# Changing a minibinder against exodeoxyribonuclease 7 small subunit

The target is the exodeoxyribonuclease 7 small subunit from Microbacteriaceae.

Target sequence: MASTPSTSRVSPGDAPTAGASTAGVSELSYEQARDELIRVVNDLEQGSSTLEQSLALWERGEALARRCEEWLIGAKARLDAARSASLSAANPGA

Starting binder: DEERIEEKEDILEKILERIRRIRKLLAMVPDVLADVDDDDDNDDDKEEKKKYALKIIKKLLYIMSRLADSFGKFKKDDDRDDR

Co-folded model of the target and the binder:
């Protein structure tokens, strides 16, 4: 039996489908995303990163900013719902 | 009550405007940096555009933090003020 030693045992669990530069961003709170965005911007501002590192930081920064925007849109929806109890039922079908 | 909601919505709109502008700047700069095939040999110009965009992004983040402080008075651990 010509068996090759199988070392395809990687860490258990499934591989995340998100890109490595944006991993975990969708799970962050607003403050966590904002704080990390500040760090990403500071790192980019120094400008001494490699091009590859800089592009990954730009991608992650944009994902972080989108996460902040999503939270803010949700917060606005909560304010609208607090003003009107009937609006908590989401979109009207009409 | 409606005045409080209107103030908070106004603050949220200002923060949203800033974050949307940050998103545009963050998306634009990589295109500028990746454009290396140019006759003009403008590395200094690309680097200056990057620095300028990052400076604006930092200013926008600072403004967002100041605005969030006003909004955070609403969401801060304010459960012991008075009942």

All structures and outcomes here are computed predictions, and none comes from an experiment.

## Leucine 12 to histidine, leucine 33 to isoleucine

Problem: How do these changes in the binder's first helix compare with the starting design?

Solution: They are predicted to destabilize the complex greatly, and no reliable binding arrangement emerges. Leu12 originally packs against target Ala75 and Lys76, while Leu33 only grazes target Trp58. Polar histidine may suit the Leu12 site poorly, though neither change is tested alone.

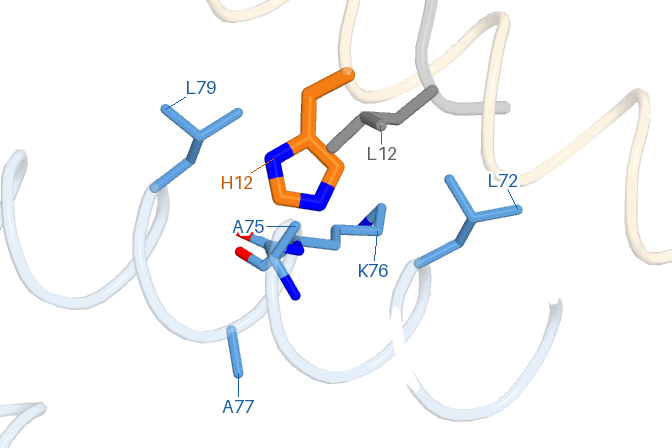
Leucine 12 to histidine, overlaid on the earlier pose near Ala75 and Lys76, with the old side chain gray, the new one orange and target residues blue. Dashes in these pictures mark polar contacts in a single prediction; the text counts only contacts that most of the models share.

## Isoleucine 57 to arginine, lysine 58 to tyrosine

Problem: What follows from changing these neighbors in the second helix?

Solution: A much weaker binder is expected. Position 57 trades target Val41 for Leu44 and Glu45. Tyr58 keeps neither the lysine's packing nor its salt bridge to target Glu45, and new contacts elsewhere apparently cannot compensate.

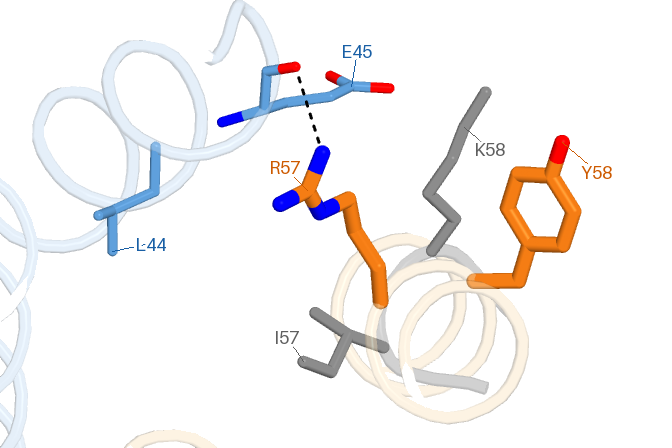
Isoleucine 57 to arginine and lysine 58 to tyrosine near target Leu44 and Glu45, with the old binder overlaid on the new pose.

## Glutamate 2 to arginine, arginine 20 to glutamate, arginine 23 to tyrosine

Problem: How does the complex respond to rearranged charges on the first helix?

Solution: The predicted effect is strongly negative, with no dependable placement. Glu2 has no steady contact to lose, but Arg20 pairs with target Glu69, and Arg23 with Glu62 and Glu69. An acid at position 20 plausibly turns attraction into repulsion.

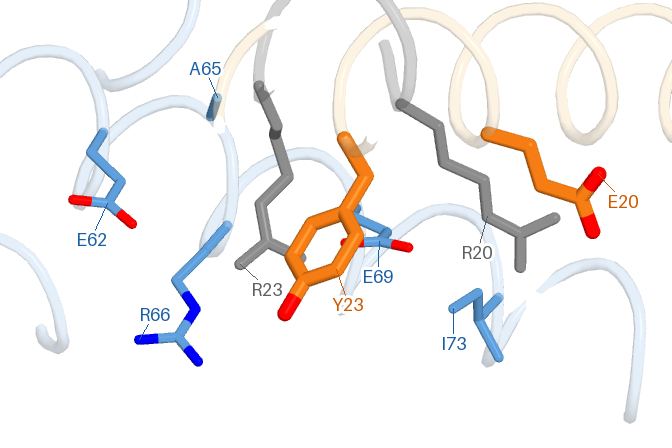
Arginine 20 to glutamate and arginine 23 to tyrosine near target Glu62, Arg66 and Glu69.

## Glutamate 9 to leucine, proline 30 to glycine, serine 65 to threonine

Problem: What happens with changes spread over both helices?

Solution: The mutant is predicted to stabilize the complex and becomes the running best. Glu9 lies against target Leu79, close to the like-charged Asp80. Leucine removes that charge and packs on Lys76, Leu79 and Arg83, a plausible but unisolated source of the gain. Gly30 merely brushes target Trp58, where proline packed, and Thr65 makes no steady contact.

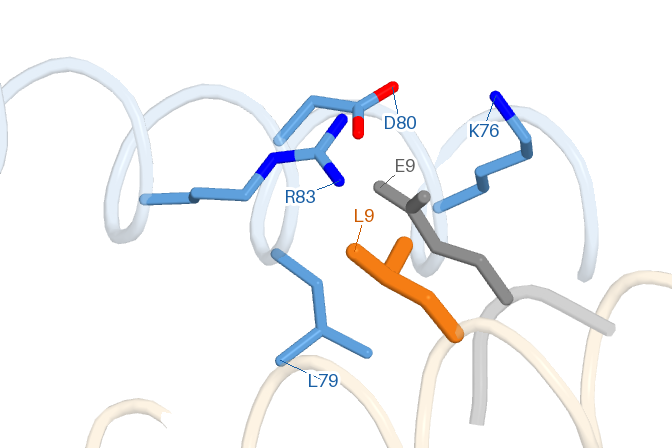
Glutamate 9 to leucine among target Lys76, Leu79, Asp80 and Arg83.

## Valine 29 to tyrosine, leucine 54 to asparagine, phenylalanine 71 to glutamine

Problem: How do more polar side chains fare at these interface positions?

Solution: The predicted effect is neutral, so the running best stays. Tyr29 adds target Leu44 to its Trp58 contact, while Asn54 lets go of Glu45. Gln71 gives up packing on target Glu31 and Trp71 but reaches Arg34 and hydrogen-bonds to Tyr30. Gains and losses may cancel.

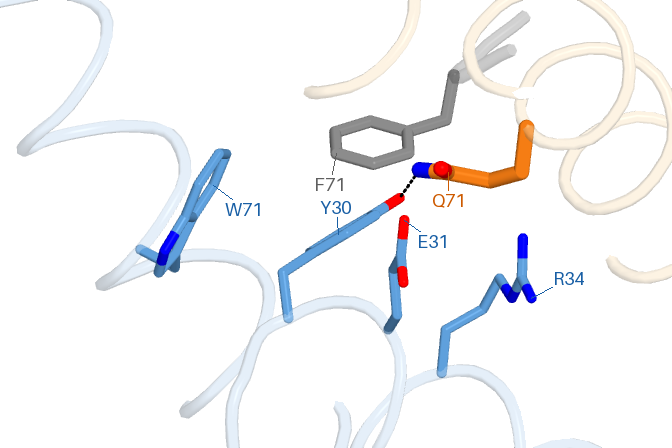
Phenylalanine 71 to glutamine near target Tyr30, Glu31, Arg34 and Trp71.

## Arginine 23 to leucine, methionine 64 to proline

Problem: What comes of removing a charge from the first helix and placing proline in the second?

Solution: Predicted binding is about unchanged, and the mutant is set aside. Leu23 forfeits the salt bridges to target Glu62 and Glu69, but still packs on Ala65 and Arg66 and escapes the latter's like charge. Pro64 loses target Leu37 and Ile38. The contacts do not explain why this helix-straining change is tolerated.

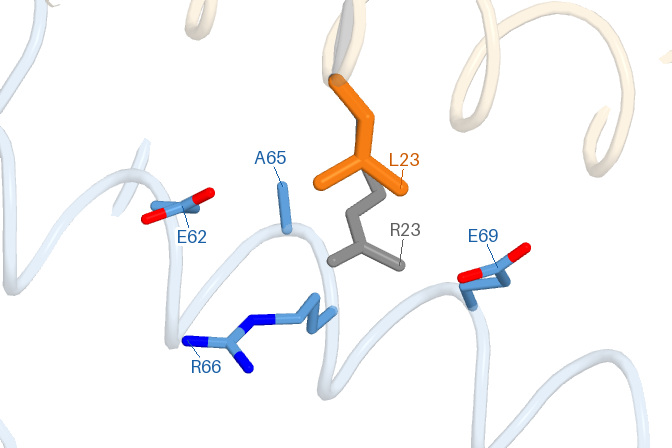
Arginine 23 to leucine beside target Glu62, Ala65, Arg66 and Glu69.

## Glutamate 6 to alanine, leucine 26 to alanine, leucine 61 to alanine

Problem: What does trimming side chains on both helices do?

Solution: It is predicted to destabilize the complex severely, leaving its arrangement uncertain. In the running best, Glu6 forms a salt bridge with target Arg83, the Leu26 backbone hydrogen-bonds to Trp58, and Leu61 covers Val41, Asn42 and Glu45. Alanine can keep a backbone bond, so lost charge and bulk are likelier causes.

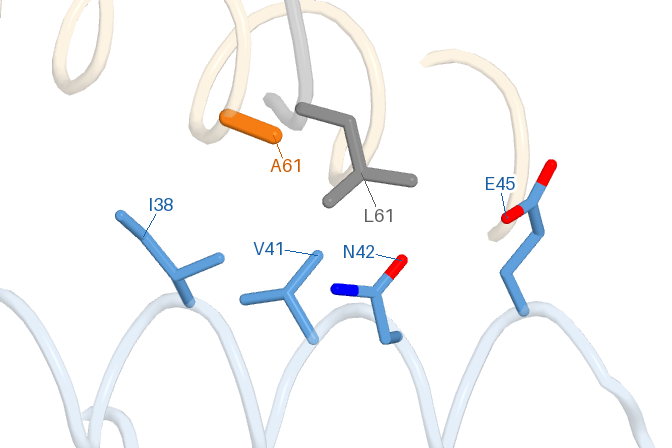
Leucine 61 to alanine, overlaid on the earlier pose near target Val41, Asn42 and Glu45.

## Isoleucine 5 to methionine, leucine 12 to glutamate, lysine 58 to valine

Problem: How does this mutant of both helices compare with the running best?

Solution: It is expected to be a far weaker binder and cannot be placed reliably. Before the changes, Ile5 touches target Ala82 and Arg83, Lys58 touches Glu45, and Leu12 rests on Ala75, Lys76 and Leu79. As with histidine, a polar residue at position 12 may disrupt hydrophobic packing.

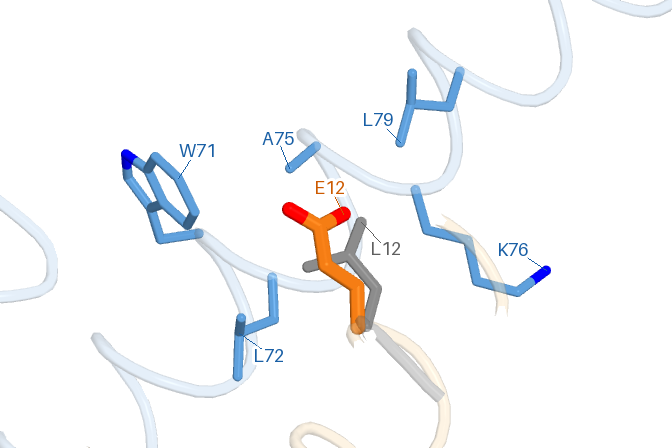
Leucine 12 to glutamate, overlaid on the earlier pose near target Ala75, Lys76 and Leu79.

## Glutamate 2 to lysine, glutamate 6 to aspartate, leucine 26 to alanine

Problem: What happens when these changes meet in the first helix?

Solution: The predicted effect is sharply negative, without a trustworthy structure. Glu2 only skims target Ser86 and Leu87 beforehand. Aspartate may be too short to replace Glu6 against target Arg83, and the recurrence of Ala26 casts suspicion on shrinking the leucine beside Trp58.

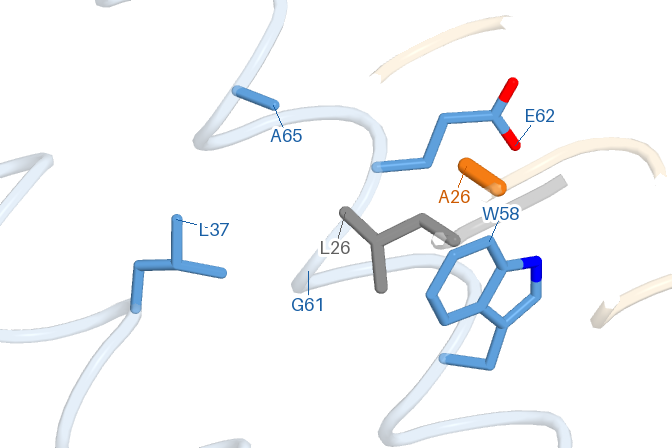
Leucine 26 to alanine near target Trp58, Gly61 and Glu62.

## Isoleucine 5 to valine, aspartate 37 to glutamate, methionine 64 to arginine

Problem: What results from two conservative changes and a new charge on the second helix?

Solution: A much weaker binder is predicted. Val5 shifts from target Ala82 and Arg83 to Leu79, and Glu37 keeps Leu51 but loses Leu55. Arg64 hydrogen-bonds to target Asn42, yet leaves Leu37 and brings charge against Ile38 and Val41, a hydrophobic surface that probably disfavors it.

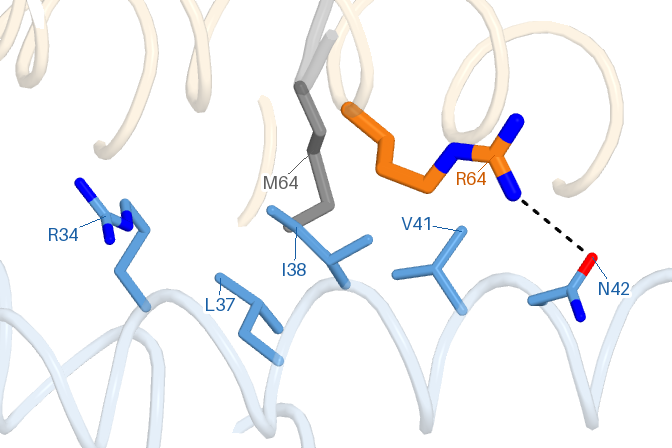
Methionine 64 to arginine near target Leu37, Ile38, Val41 and Asn42.

## Leucine 54 to glycine, lysine 58 to tyrosine

Problem: How do these changes, one turn apart on the second helix, fare?

Solution: They are predicted to destabilize the complex. Both original residues pack on target Glu45, whereas their replacements scarcely reach the target. Since Asn54 is tolerated without that contact, glycine's flexibility or the loss of lysine near an acid seems more responsible.

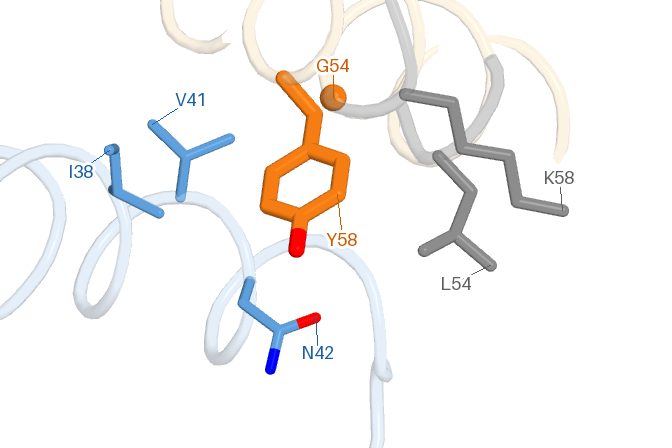
Leucine 54 to glycine and lysine 58 to tyrosine near target Ile38, Val41 and Asn42, with the old binder overlaid on the new pose.

## Aspartate 37 to lysine, alanine 68 to tyrosine

Problem: What follows a charge reversal on the first helix and an added ring on the second?

Solution: A stronger binder is expected, and both changes enter the running best. Ala68 hardly reaches target Arg34, but tyrosine packs against it and hydrogen-bonds to Asp35. Lys37 retains target Leu51 while losing Leu55. The tyrosine offers the more visible explanation, although either change could contribute.

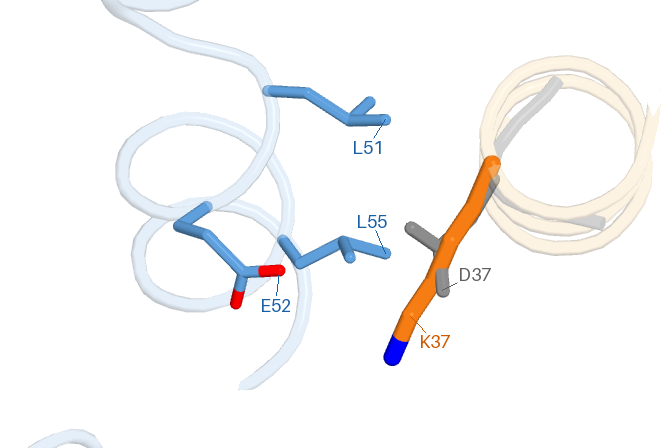
Aspartate 37 to lysine beside target Leu51, Glu52 and Leu55.

## Alanine 34 to histidine, aspartate 39 to glycine, methionine 64 to leucine

Problem: What is the effect of changing both helices and the loop between them?

Solution: The predicted effect is positive, making this mutant the running best. His34 reaches target Leu55 and Trp58, where alanine has no steady contact. Leu64 keeps target Leu37 and Ile38 and adds Val41. Loop position 39 stays off the interface, so broader packing by the other two is the likely benefit.

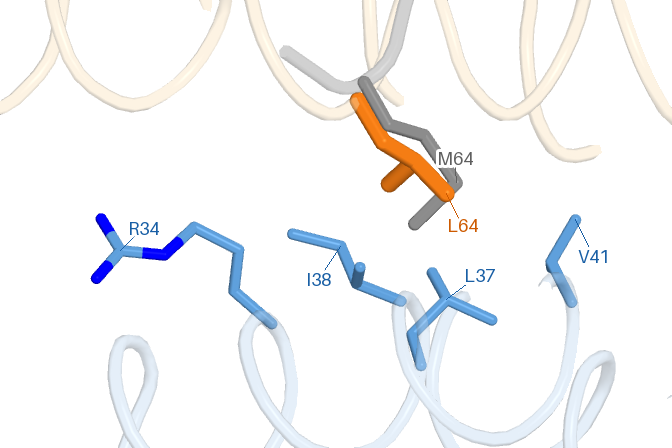
Methionine 64 to leucine against target Leu37, Ile38 and Val41.

## Isoleucine 5 to tryptophan, leucine 16 to proline, leucine 67 to isoleucine

Problem: How does reshaping these hydrophobic positions affect the complex?

Solution: The changes are predicted to destabilize it greatly. Trp5 keeps target Leu79, Ala82 and Arg83, while Ile67 loosens the contact with Arg34. Leu16 covers target Glu69, Leu72 and Ile73, but proline only brushes Leu72 and may also distort the helix, making it the leading suspect.

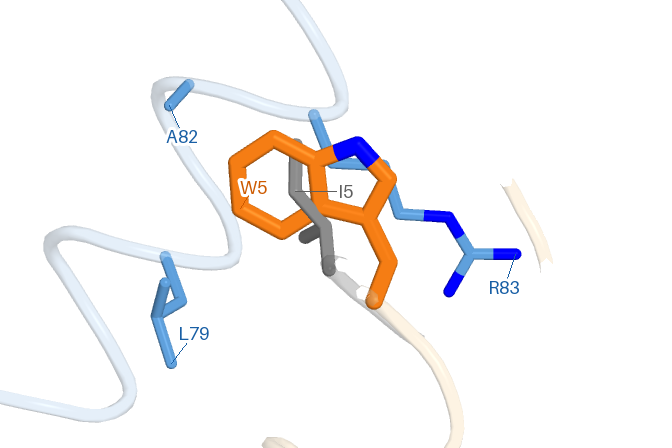
Isoleucine 5 to tryptophan against target Leu79, Ala82 and Arg83.

## Glutamate 6 to tyrosine, glycine 30 to serine, phenylalanine 71 to methionine

Problem: How does this mutant, with changes on both helices, compare?

Solution: It is expected to bind much more weakly. Tyr6 loses the salt bridge to target Arg83, Ser30 loses a faint touch on Trp58, and Met71 retains Tyr30 but not Glu31 or Trp71. Binder Leu26 also loses its backbone bond to Trp58, so the damage may be cumulative.

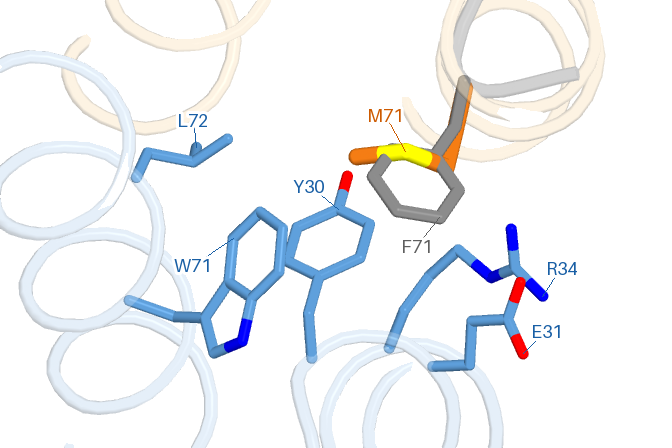
Phenylalanine 71 to methionine near target Tyr30, Glu31 and Trp71.

## Leucine 9 to methionine, leucine 33 to tyrosine, leucine 54 to serine

Problem: What happens when these interface leucines are replaced together?

Solution: Little change in binding is predicted, and the running best stands. Met9 keeps target Lys76 and Leu79, exchanging Arg83 for Asp80. Tyr33 adds Leu44 to its contacts with target Leu51, Ser54, Leu55 and Trp58. Ser54 leaves target Glu45, again suggesting that this packing is dispensable.

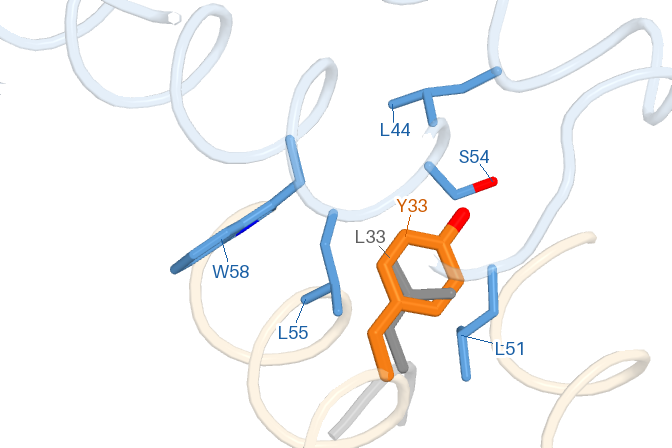
Leucine 33 to tyrosine among target Leu44, Leu51, Ser54, Leu55 and Trp58.

## Glutamate 2 to serine, isoleucine 19 to valine, leucine 33 to isoleucine

Problem: How do these changes along the first helix fare?

Solution: Their predicted effect is neutral, so none is kept. Ser2 drops the hydrogen bond to target Ser86 and the packing on Leu87. Val19 preserves contact with target Cys68, Glu69 and Leu72, and Ile33 loses only Leu51. Isoleucine's acceptability here points back to His12 as the first mutant's likelier problem.

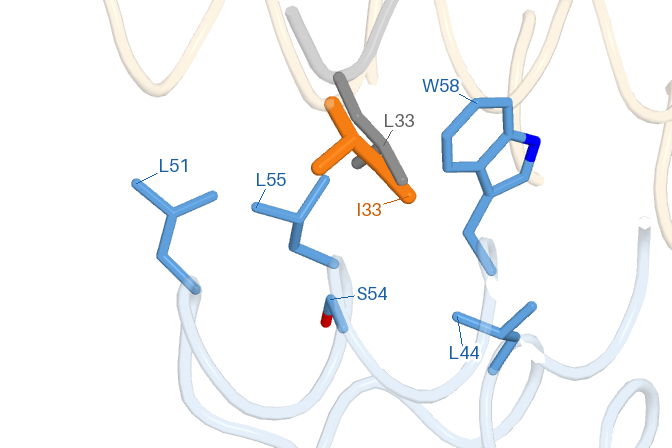
Leucine 33 to isoleucine near target Leu51, Ser54, Leu55 and Trp58.

## Valine 29 to leucine, tyrosine 68 to asparagine, phenylalanine 71 to asparagine

Problem: What happens when position 29 grows and two second-helix rings become amides?

Solution: Predicted stability holds steady, leaving the running best in place. Leu29 still meets target Trp58. Asn68 loses the hydrogen bond to target Asp35 and only skims Arg34 and Ile38, while Asn71 swaps packing for a hydrogen bond to Tyr30. These contacts do not explain the small cost, which weakens the case for Tyr68 driving the earlier gain.

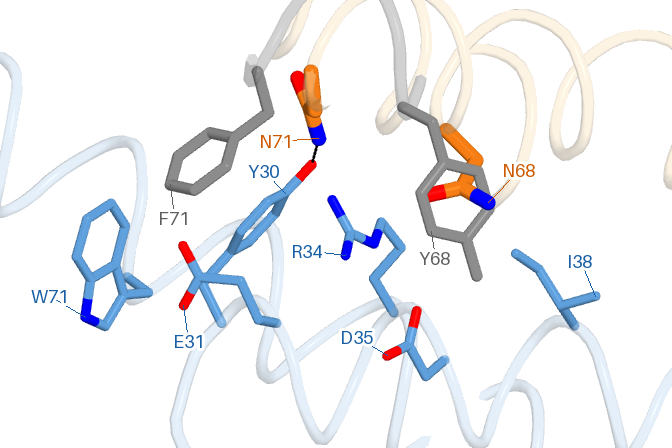
Tyrosine 68 to asparagine and phenylalanine 71 to asparagine near target Tyr30, Arg34, Asp35 and Trp71.

## Glutamate 2 to leucine, isoleucine 15 to methionine

Problem: What do these hydrophobic replacements in the first helix do?

Solution: A comparable binder is expected, and the changes are not retained. Leu2 keeps target Leu87 and trades the Ser86 hydrogen bond for packing on Arg83. Met15 adds target Tyr30 to Leu72. The salt bridge between binder Glu6 and target Arg83 disappears, perhaps offsetting the added packing.

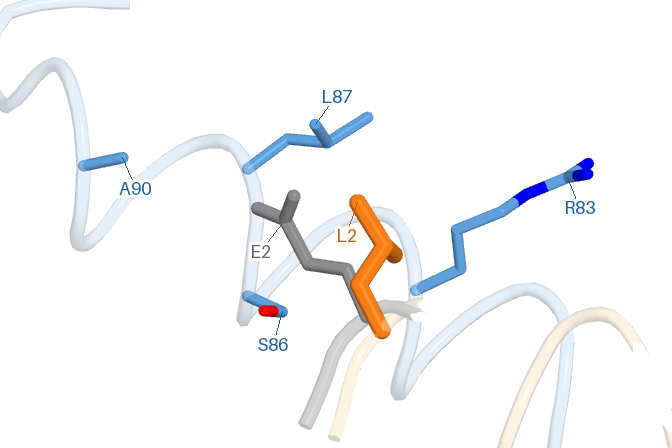
Glutamate 2 to leucine near target Arg83, Ser86 and Leu87.

## The final design and what the target wants

The overall best carries Leu9, Gly30, His34, Lys37, Gly39, Leu64, Thr65 and Tyr68. It is predicted to be a far stronger binder than the starting design, with a confidently modelled interface.

Final binder: DEERIEEKLDILEKILERIRRIRKLLAMVGDVLHDVKDGDDNDDDKEEKKKYALKIIKKLLYILTRLYDSFGKFKKDDDRDDR

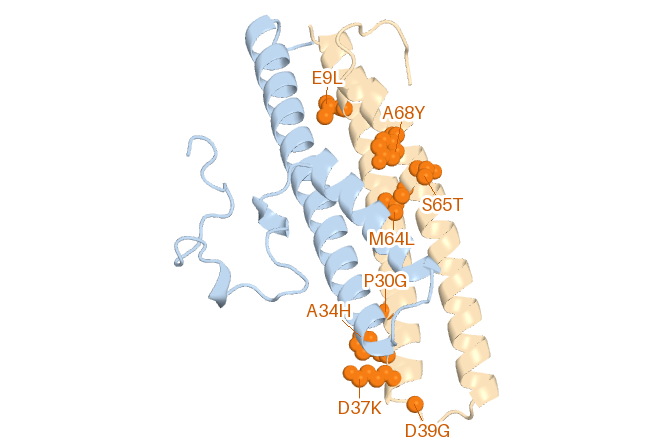
The final complex, with the target pale blue, the binder pale orange and side chains that differ from the start as orange spheres.

Because changes come in groups, preferences at single positions are inferences. The predictions favor hydrophobic side chains at binder positions 5, 9, 12, 16 and 19, along the target helix from Cys68 to Arg83. They also favor keeping Leu26, a bulky residue at 33 and His34 around target Trp58, with leucines at 61 and 64 over the surface from Leu37 to Glu45.

Among charged binder residues, the predictions favor keeping Glu6 near target Arg83, Arg20 near Glu69, and Lys58 near Glu45. Binder positions 2, 23, 29, 54, 68 and 71 accept some variety. Changes to avoid, judging by the mutants predicted to be weaker, include polar residues at 12, proline at 16, an acid at 20, alanine at 26 or 61, tyrosine at 58 and arginine at 64.